Student: A glutamate sits beside a hydrophobic patch at this site on our target, Tn5 transposase.

The target sequence is: MSVIAWRIFFITLVARESPNLPCTFLLANEEWNVLYTKIHHTKHYPETPPTIRETVKWIAQLGGFLARKNDGEPGPITLWRGWKRLIDLAEGWNLALS

The starting antibody Fv, numbered sequentially along each chain, is: VH: EVQLVQSGAEVKKPGESLKISCKGSGYDLRARTIGWVRQMPGKGLEWMGMILLLFSLPYYSEKFKVQVTISADKSISTAYLQWSSLKASDTAMYYCARKAGEPPNAKDYWGQGTLVTVSS VL: DIVMTQTPLSLSVTPGQPASISCRSSQSLLYDDGNSDLHWYLQKPGQSPQLLIYEASNRASGVPDRFSGSGSGTDFTLKISRVEAEDVGVYYCMQTYNADNTFGQGTKVEIK

Backbone model:
């Protein structure tokens, strides 16, 4: 099982059980900062790291999920696609800083 | 049915260590969280932190982050709350609790409480 | 920390009469899905707390329909339509909007 598949399984389980935990449980600071910047088009980050629930929603948005009210939860393929894109964005972010 | 059974009451002196337990039983063997709640004598409820049993991953409220250790032994479905050096101010009732079920059938399961008395 | 403020702190009720408890949070508990992460608990004398209402307005399993919750964002209310002797105890609101969950101070309900 790939590292990305294990991350999707883990984040899905934690989002079900403890959706209000801070995303730093699963993400490095740069990863959630990049995600936040991409989704909200701002670098004015909140003082408290976003929750896992918010983070899962935003990762799914990167993967093409429309997070409309009452649409249910994103599937694993959408989360996989969003994770791959986040990894690419984080790598590009690191290259720009170096 | 899901049950949480806590270890018995403790009488301790300041400076002693203590580890109390919360053992779960029931049909749900998947990863679940166990939370810990303190209630000092005559006072209200205070949330201390939680642990995700499957991964032994604790999260602490800021107030309790350096005061206690939350741990687990998933092989026996048990969560622990531990002090390395008790203070008189640690005298309280300690509850464990587990969120169970999803809407619309949500309910909580609470242990019976463990009374910890710390006095010289 | 999100501060949860309950009013009143104590309430004496004639059996069969309604009761109402207010809970106010120091910041909004509302998510963009329309849910508020506010829950109500009852601790009867000598017992562990028990969940009454989750996500502001939903009764937990086995809770009688005389208990109802309402409110959104920062202002929440628990109502008991007709108080019974078994409803005596301390009522707490609790937020789970962030991981540093906090309880209100509690409202002691007594029968007069």
């Amino acid at each position: 099982m790939s590292v990305i598949a294990w991350r999707i399984f883990f984040i899905t389980l934690v989002a079900r059980e403890s959706p209000n935990l801070p995303c730093t449980f699963l993400l490095a600071n740069e990863e959630w900062n990049v995600l936040y910047t991409k989704i909200h088009h701002t670098k004015h980050y909140p003082e408290t790291p976003p929750t896992i629930r918010e983070t899962v929603k935003w990762i799914a948005q990167l993967g093409g999920f429309l997070a409309r009210k009452n649409d249910g939860e994103p599937g694993p393929i959408t989360l996989w696609r969003g994770w791959k894109r986040l990894i690419d964005l984080a790598e590009g972010w690191n290259l720009a800083l170096s | 049915e899901v049950q949480l059974v806590q270890s018995g009451a403790e009488v301790k002196k300041p400076g002693e260590s203590l580890k109390i337990s919360c053992k779960g039983s029931g049909y749900d063997l998947r990863a679940r969280t166990i939370g810990w709640v303190r209630q000092m004598p005559g006072k209200g409820l205070e949330w201390m932190g939680m642990i995700l049993l499957l991964f032994s991953l604790p999260y602490y409220s800021e107030k309790f982050k350096v005061q206690v250790t939350i741990s687990a032994d998933k092989s026996i479905s048990t969560a622990y709350l531990q002090w390395s050096s008790l203070k008189a101010s640690d005298t309280a009732m300690y509850y464990c609790a587990r969120k169970a079920g999803e809407p619309p059938n949500a309910k909580d399961y609470w242990g019976q409480g463990t009374l910890v008395t710390v006095s010289s | 920390d999100i501060v949860m403020t309950q009013t009143p702190l104590s309430l004496s009720v004639t059996p069969g009469q309604p009761a109402s408890i207010s809970c106010r949070s120091s910041q909004s508990l509302l998510y963009d899905d329309g849910n508020s992460d506010l829950h109500w608990y009852l601790q009867k004398p000598g017992q562990s707390p028990q969940l009454l209402i989750y996500e502001a307005s939903n009764r937990a399993s086995g809770v009688p329909d005389r208990f109802s919750g309402s409110g959104s964002g920062t202002d929440f209310t628990l109502k008991i339509s007709r108080v019974e002797a078994e409803d005596v105890g301390v009522y707490y609101c609790m937020q789970t909007y962030n991981a540093d969950n906090t309880f209100g101070q509690g409202t002691k309900v007594e029968i007069k």

Tutor: All structures and outcomes here are computed from predicted interfaces, not measured.

Student: Is heavy-chain A31Y/R32S with light-chain T96S likely to gain or lose affinity?

Tutor: Likely to lose it. In the parent sequence, heavy-chain A31 touches target L13, heavy-chain R32 salt-bridges that glutamate, E17, and light-chain T96's backbone hydrogen-bonds to target N20. The variant has no reliable pose, but serine cannot supply the bridge's positive charge.

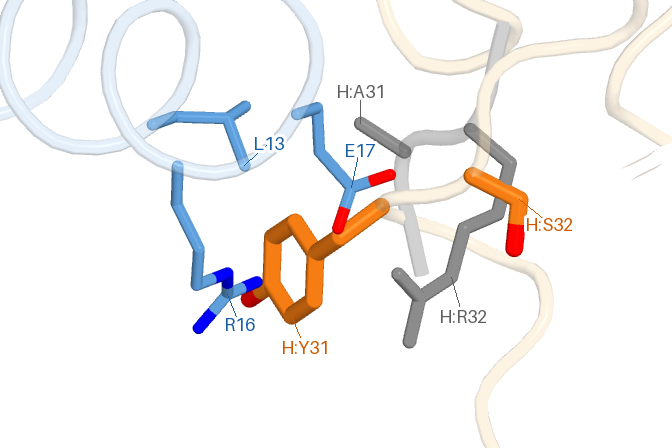
Heavy-chain A31Y/R32S, old side chains gray and new orange, with target L13, R16 and E17 in blue. Dashes in these pictures mark polar contacts in a single prediction; the text follows the consensus of the predictions, so the two can differ.

Student: How does heavy-chain A31W/R32Y change binding?

Tutor: It erodes predicted binding. The pose is uncertain, though this CDR-H1 pair again removes the charge facing target E17.

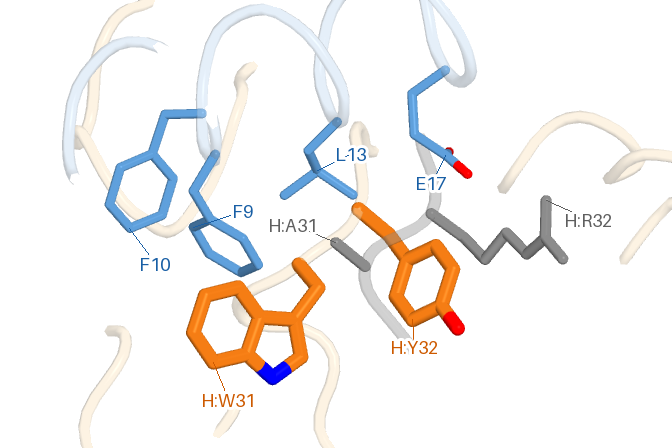
Heavy-chain A31W/R32Y with target F9, F10, L13 and E17.

Student: What do heavy-chain L57V/Y59K and light-chain T96L do to affinity?

Tutor: Predicted affinity decreases. In the parent's CDR-H2, L57 lies against target F10 and F25, and Y59 against target L21, P22 and F25. Shorter or charged replacements may suit these oily surfaces poorly, but the variant cannot be placed confidently.

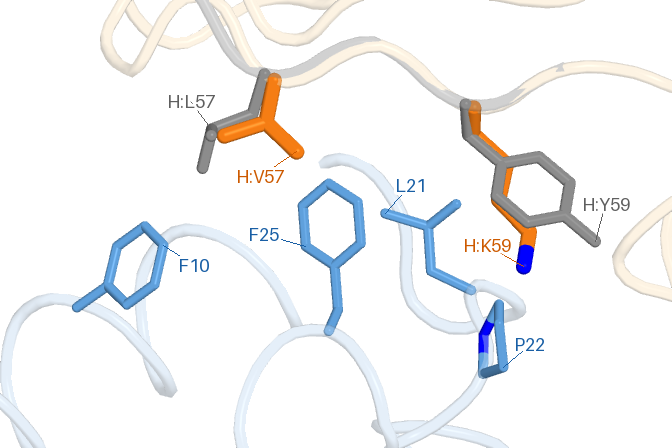
Heavy-chain L57V/Y59K laid onto the parent's pose, with target F10, L21, P22 and F25.

Student: Is binding preserved, improved or reduced following heavy-chain T33H/L52R?

Tutor: Reduced, in the prediction. Both original residues meet target E17, T33 through a backbone hydrogen bond and L52 through packing. Larger side chains may crowd it, although no dependable pose shows this.

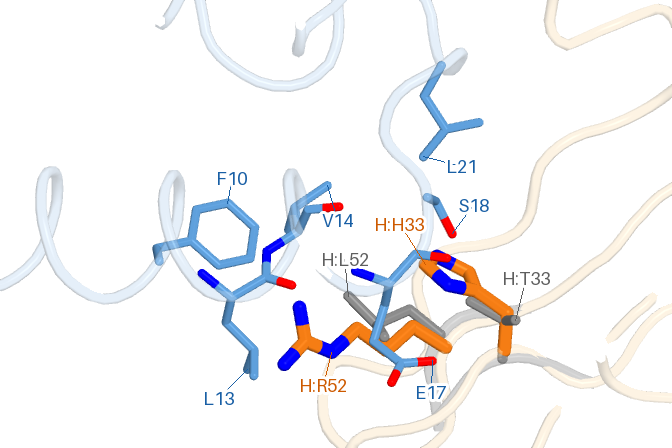
Heavy-chain T33H/L52R laid onto the parent's pose, with target F10, L13, V14, E17, S18 and L21.

Student: Does light-chain Y31H gain or lose affinity?

Tutor: It likely gains, and becomes the parent sequence. In CDR-L1, tyrosine rests against target R53 and E54; histidine keeps only R53. Heavy-chain L52 gains target V14, while light-chain A99 loses a backbone hydrogen bond to target N20. These changes don't clearly explain the gain.

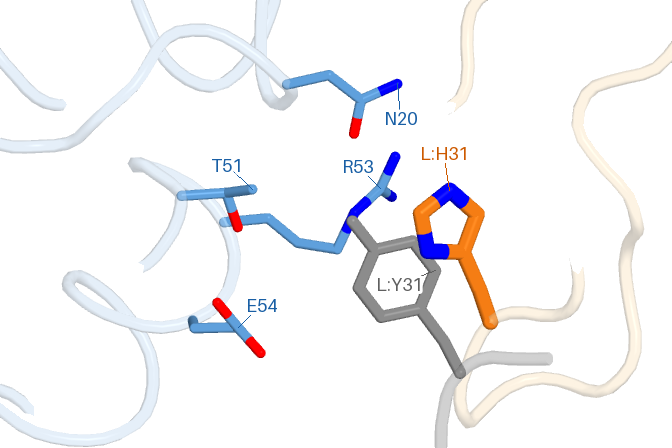
Light-chain Y31H with target N20, T51, R53 and E54.

Student: How does heavy-chain F55L change binding?

Tutor: It leaves predicted binding about as is. Phenylalanine covers target F10, L13 and V14, leucine only F10. Light-chain H31 gains a hydrogen bond to target R53, and heavy-chain T33 loses one to target E17. A smaller hydrophobe seems tolerable, but F55 stays.

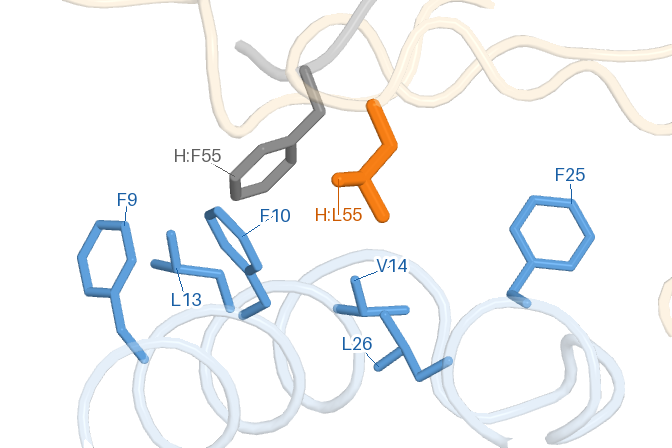
Heavy-chain F55L with target F9, F10, L13, V14, F25 and L26.

Student: What is the effect of light-chain N35D?

Tutor: Nothing discernible in predicted affinity, so the parent sequence stands. Neither residue contacts the target steadily, though heavy-chain T33 loses packing against target E17.

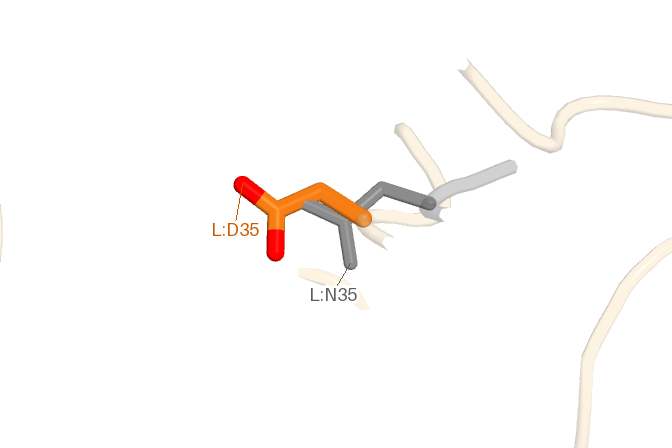
Light-chain N35D, with no target residue near enough to draw.

Student: Is binding preserved with heavy-chain Y59T and light-chain D37G/A99I?

Tutor: It is predicted to be greatly reduced, with no trustworthy pose. This step removes heavy-chain Y59's ring and light-chain D37's carboxylate, which salt-bridges target R53 and hydrogen-bonds to target N20. It also enlarges light-chain A99 beside target L21. Any of these could contribute.

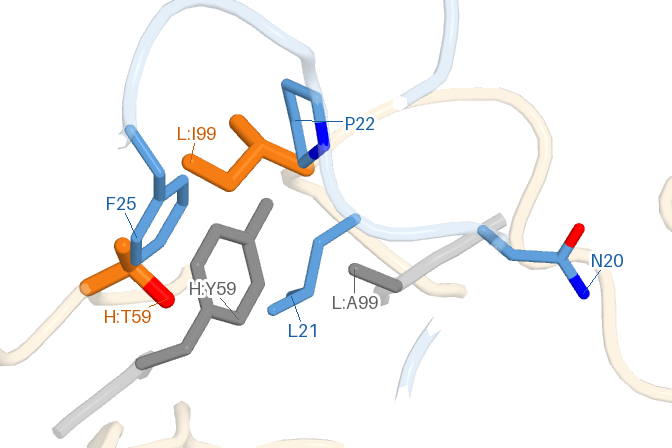
Heavy-chain Y59T and light-chain A99I with target N20, L21, P22 and F25.

Student: Would heavy-chain R32K/F55G/Y59S gain or lose affinity?

Tutor: It likely loses a great deal. Lysine keeps the charge facing target E17, but two rings covering the hydrophobic patch disappear. That is a plausible cause, although the pose is unresolved.

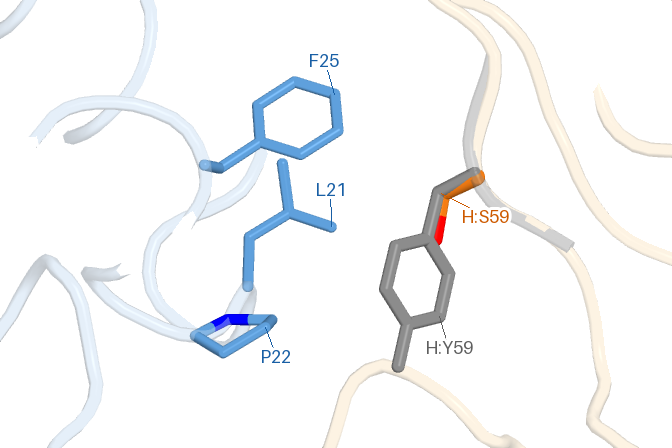
Heavy-chain Y59S laid onto the parent's pose, with target L21, P22 and F25.

Student: How does light-chain N98S alter binding?

Tutor: Modelled binding stays much the same, and the mutation is dropped. This CDR-L3 asparagine only grazes target N20, and serine makes no lasting contact, so little seems at stake.

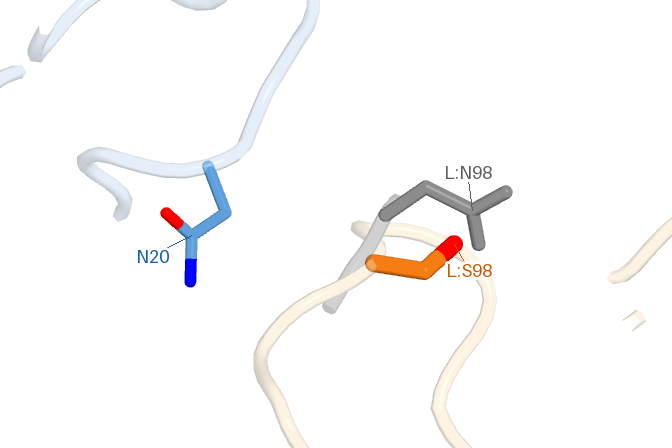
Light-chain N98S with target N20.

Student: What does heavy-chain Y59I alone do to affinity?

Tutor: Predicted affinity decreases sharply, and no convincing pose emerges. Isoleucine is hydrophobic too, so target L21, P22 and F25 probably need tyrosine's broad, flat ring.

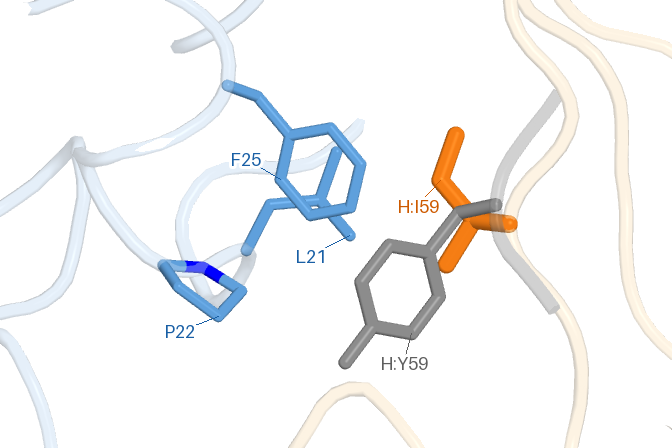
Heavy-chain Y59I with target L21, P22 and F25.

Student: Is binding preserved, improved or reduced by heavy-chain A31Y/P58I with light-chain N35D?

Tutor: Improved, as modelled, and all three enter the parent sequence. Heavy-chain A31 by now only brushes target E17, whereas tyrosine lies against target F9 and L13. Heavy-chain I58, like the proline, skims target F25, and light-chain D35 makes no steady contact. Heavy-chain L54 and L57 gain target F9 and V14 respectively, while light-chain D37 loses its hydrogen bond to target N20.

The tyrosine's packing is a plausible explanation, though it isn't isolated. Its earlier appearance in a losing variant may reflect the mutations accompanying it.

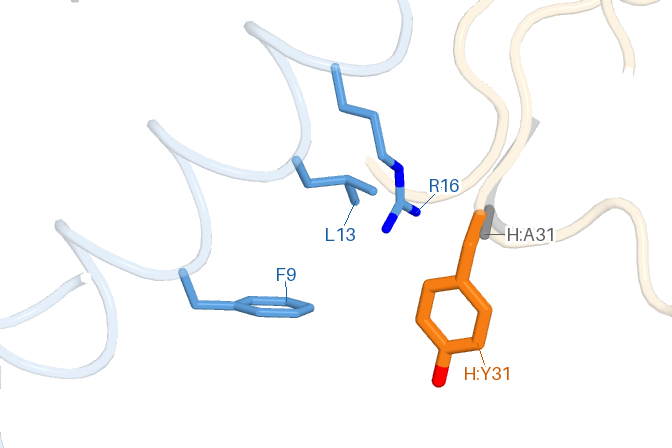
Heavy-chain A31Y with target F9, L13 and R16.

Student: Is heavy-chain I58M likely to gain or lose affinity?

Tutor: Likely neither; affinity probably holds. Both side chains hardly reach target F25, and isoleucine stays.

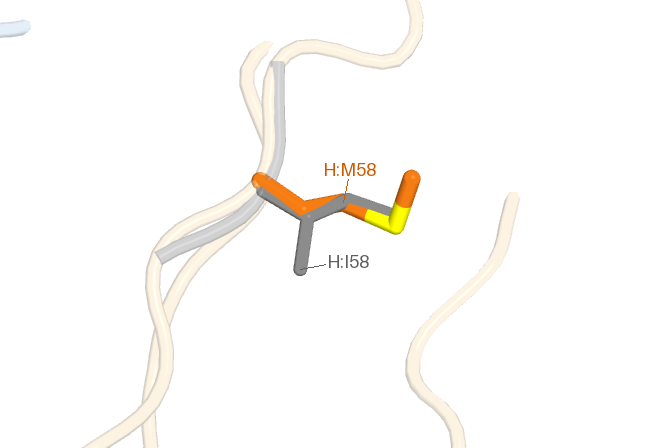
Heavy-chain I58M, with no target residue near enough to draw.

Student: How do heavy-chain R32G/F55P and light-chain N98T change binding?

Tutor: They erode predicted binding. Glycine gives up the salt bridge to target E17. Proline keeps target F10 and V14 but loses W6 and L13, and threonine loses the backbone hydrogen bond that light-chain N98 now makes to target N20. Heavy-chain T33 also sheds hydrogen bonds to target E17 and S18, so the cost may be shared.

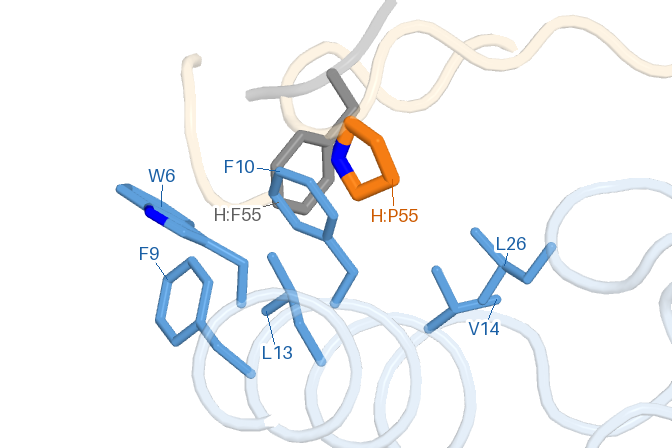
Heavy-chain F55P with target W6, F9, F10, L13, V14 and L26.

Student: What effect does light-chain D35A/T96R have?

Tutor: None discernible on computed affinity, and neither is kept. Position 35 still lacks steady contact, while position 96 bonds to target N20 through its backbone, which arginine also offers. Light-chain D37 regains its hydrogen bond to target N20.

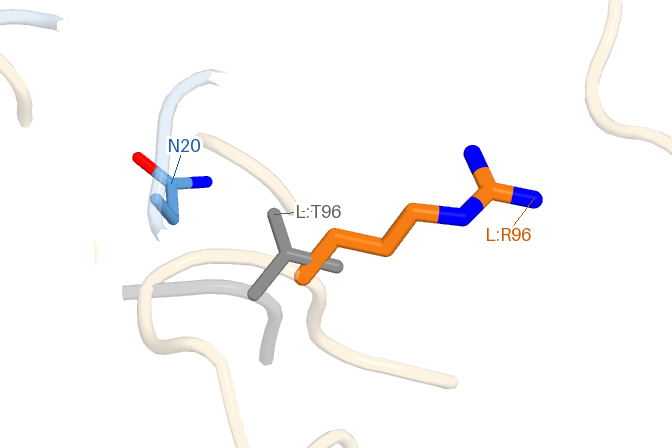
Light-chain T96R with target N20.

Student: Is binding preserved, improved or reduced following heavy-chain L54F?

Tutor: Improved, by prediction, giving a new parent sequence. Leucine contacts target F9; phenylalanine reaches both W6 and F9, while neighbouring heavy-chain F55 trades target V14 for F9. The larger ring probably fits this aromatic stretch of helix better.

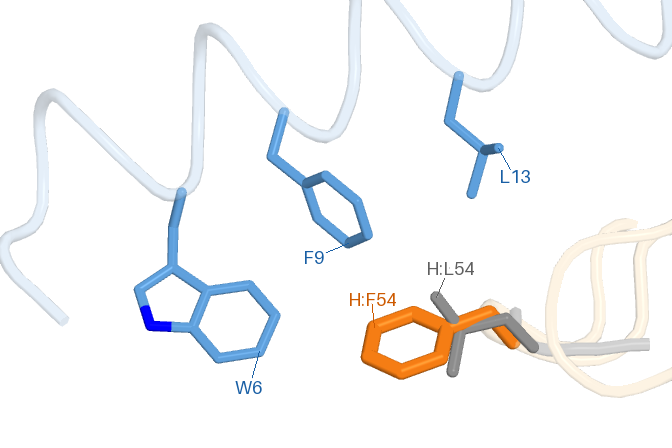
Heavy-chain L54F with target W6, F9 and L13.

Student: Does heavy-chain G101T/P103Y gain or lose affinity?

Tutor: It likely gains, and both mutations carry forward. Neither CDR-H3 position touches the target steadily before or after, so contacts don't explain this step.

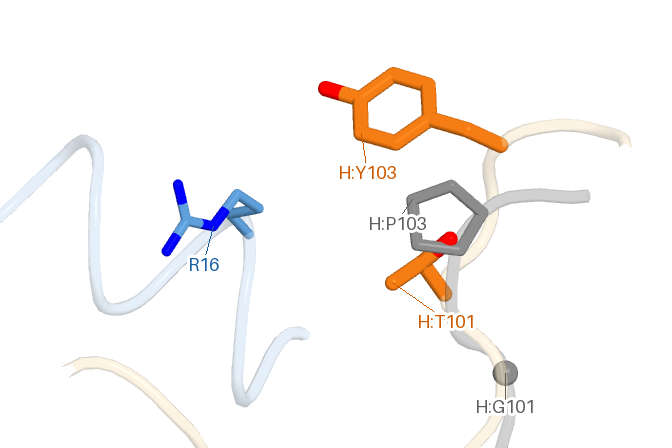
Heavy-chain G101T/P103Y with target R16.

Student: How does heavy-chain Y31G/R32G change binding?

Tutor: It severely erodes predicted binding. Y31's packing against target F9 and L13 and its backbone bond to target R16 vanish, as does R32's bridge to target E17. The glycines make only glancing contact, and heavy-chain T33, M50 and L52 lose interactions too, perhaps because the loop loosens.

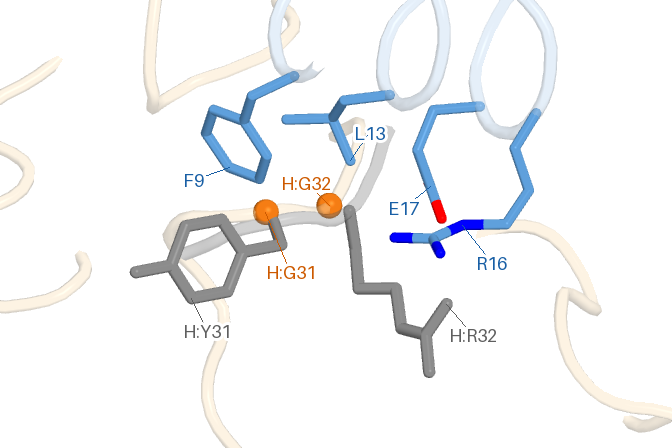
Heavy-chain Y31G/R32G with target F9, L13, R16 and E17.

Student: Which design comes out best overall?

Tutor: The one with heavy-chain A31Y/L54F/P58I/G101T/P103Y and light-chain Y31H/N35D. It is predicted to bind far better than the start, with moderate confidence in its interface.

Its sequence is: VH: EVQLVQSGAEVKKPGESLKISCKGSGYDLRYRTIGWVRQMPGKGLEWMGMILLFFSLIYYSEKFKVQVTISADKSISTAYLQWSSLKASDTAMYYCARKATEYPNAKDYWGQGTLVTVSS VL: DIVMTQTPLSLSVTPGQPASISCRSSQSLLHDDGDSDLHWYLQKPGQSPQLLIYEASNRASGVPDRFSGSGSGTDFTLKISRVEAEDVGVYYCMQTYNADNTFGQGTKVEIK

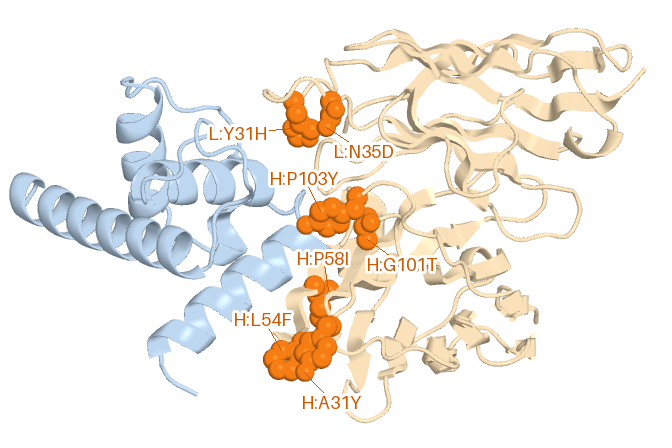
The final complex, target pale blue and binder pale orange, with side chains that differ from the start as orange spheres.

Student: What does this target want from a binder?

Tutor: The predictions favor aromatic rings at heavy-chain 31, 54 and 55 over the patch formed by target W6, F9, F10 and L13, with leucine tolerated at 55. Heavy-chain L52 and L57 extend that cover to target V14. Heavy-chain Y59 belongs against target L21, P22 and F25, since every variant replacing it fares worse.

They also favor complementary charges: heavy-chain R32 for target E17, heavy-chain E102 and light-chain D37 for target R53, and light-chain D32 for target K57. Histidine is preferred to tyrosine at light-chain 31, beside target R53. CDR-L3 holds target N20 mostly through its backbone, which may explain its tolerance of some substitutions.

The predictions argue against stripping the heavy-chain contact residues down to glycine, removing the salt bridges, or putting bulkier residues at heavy-chain 33 and 52, though those warnings rest on combined mutations.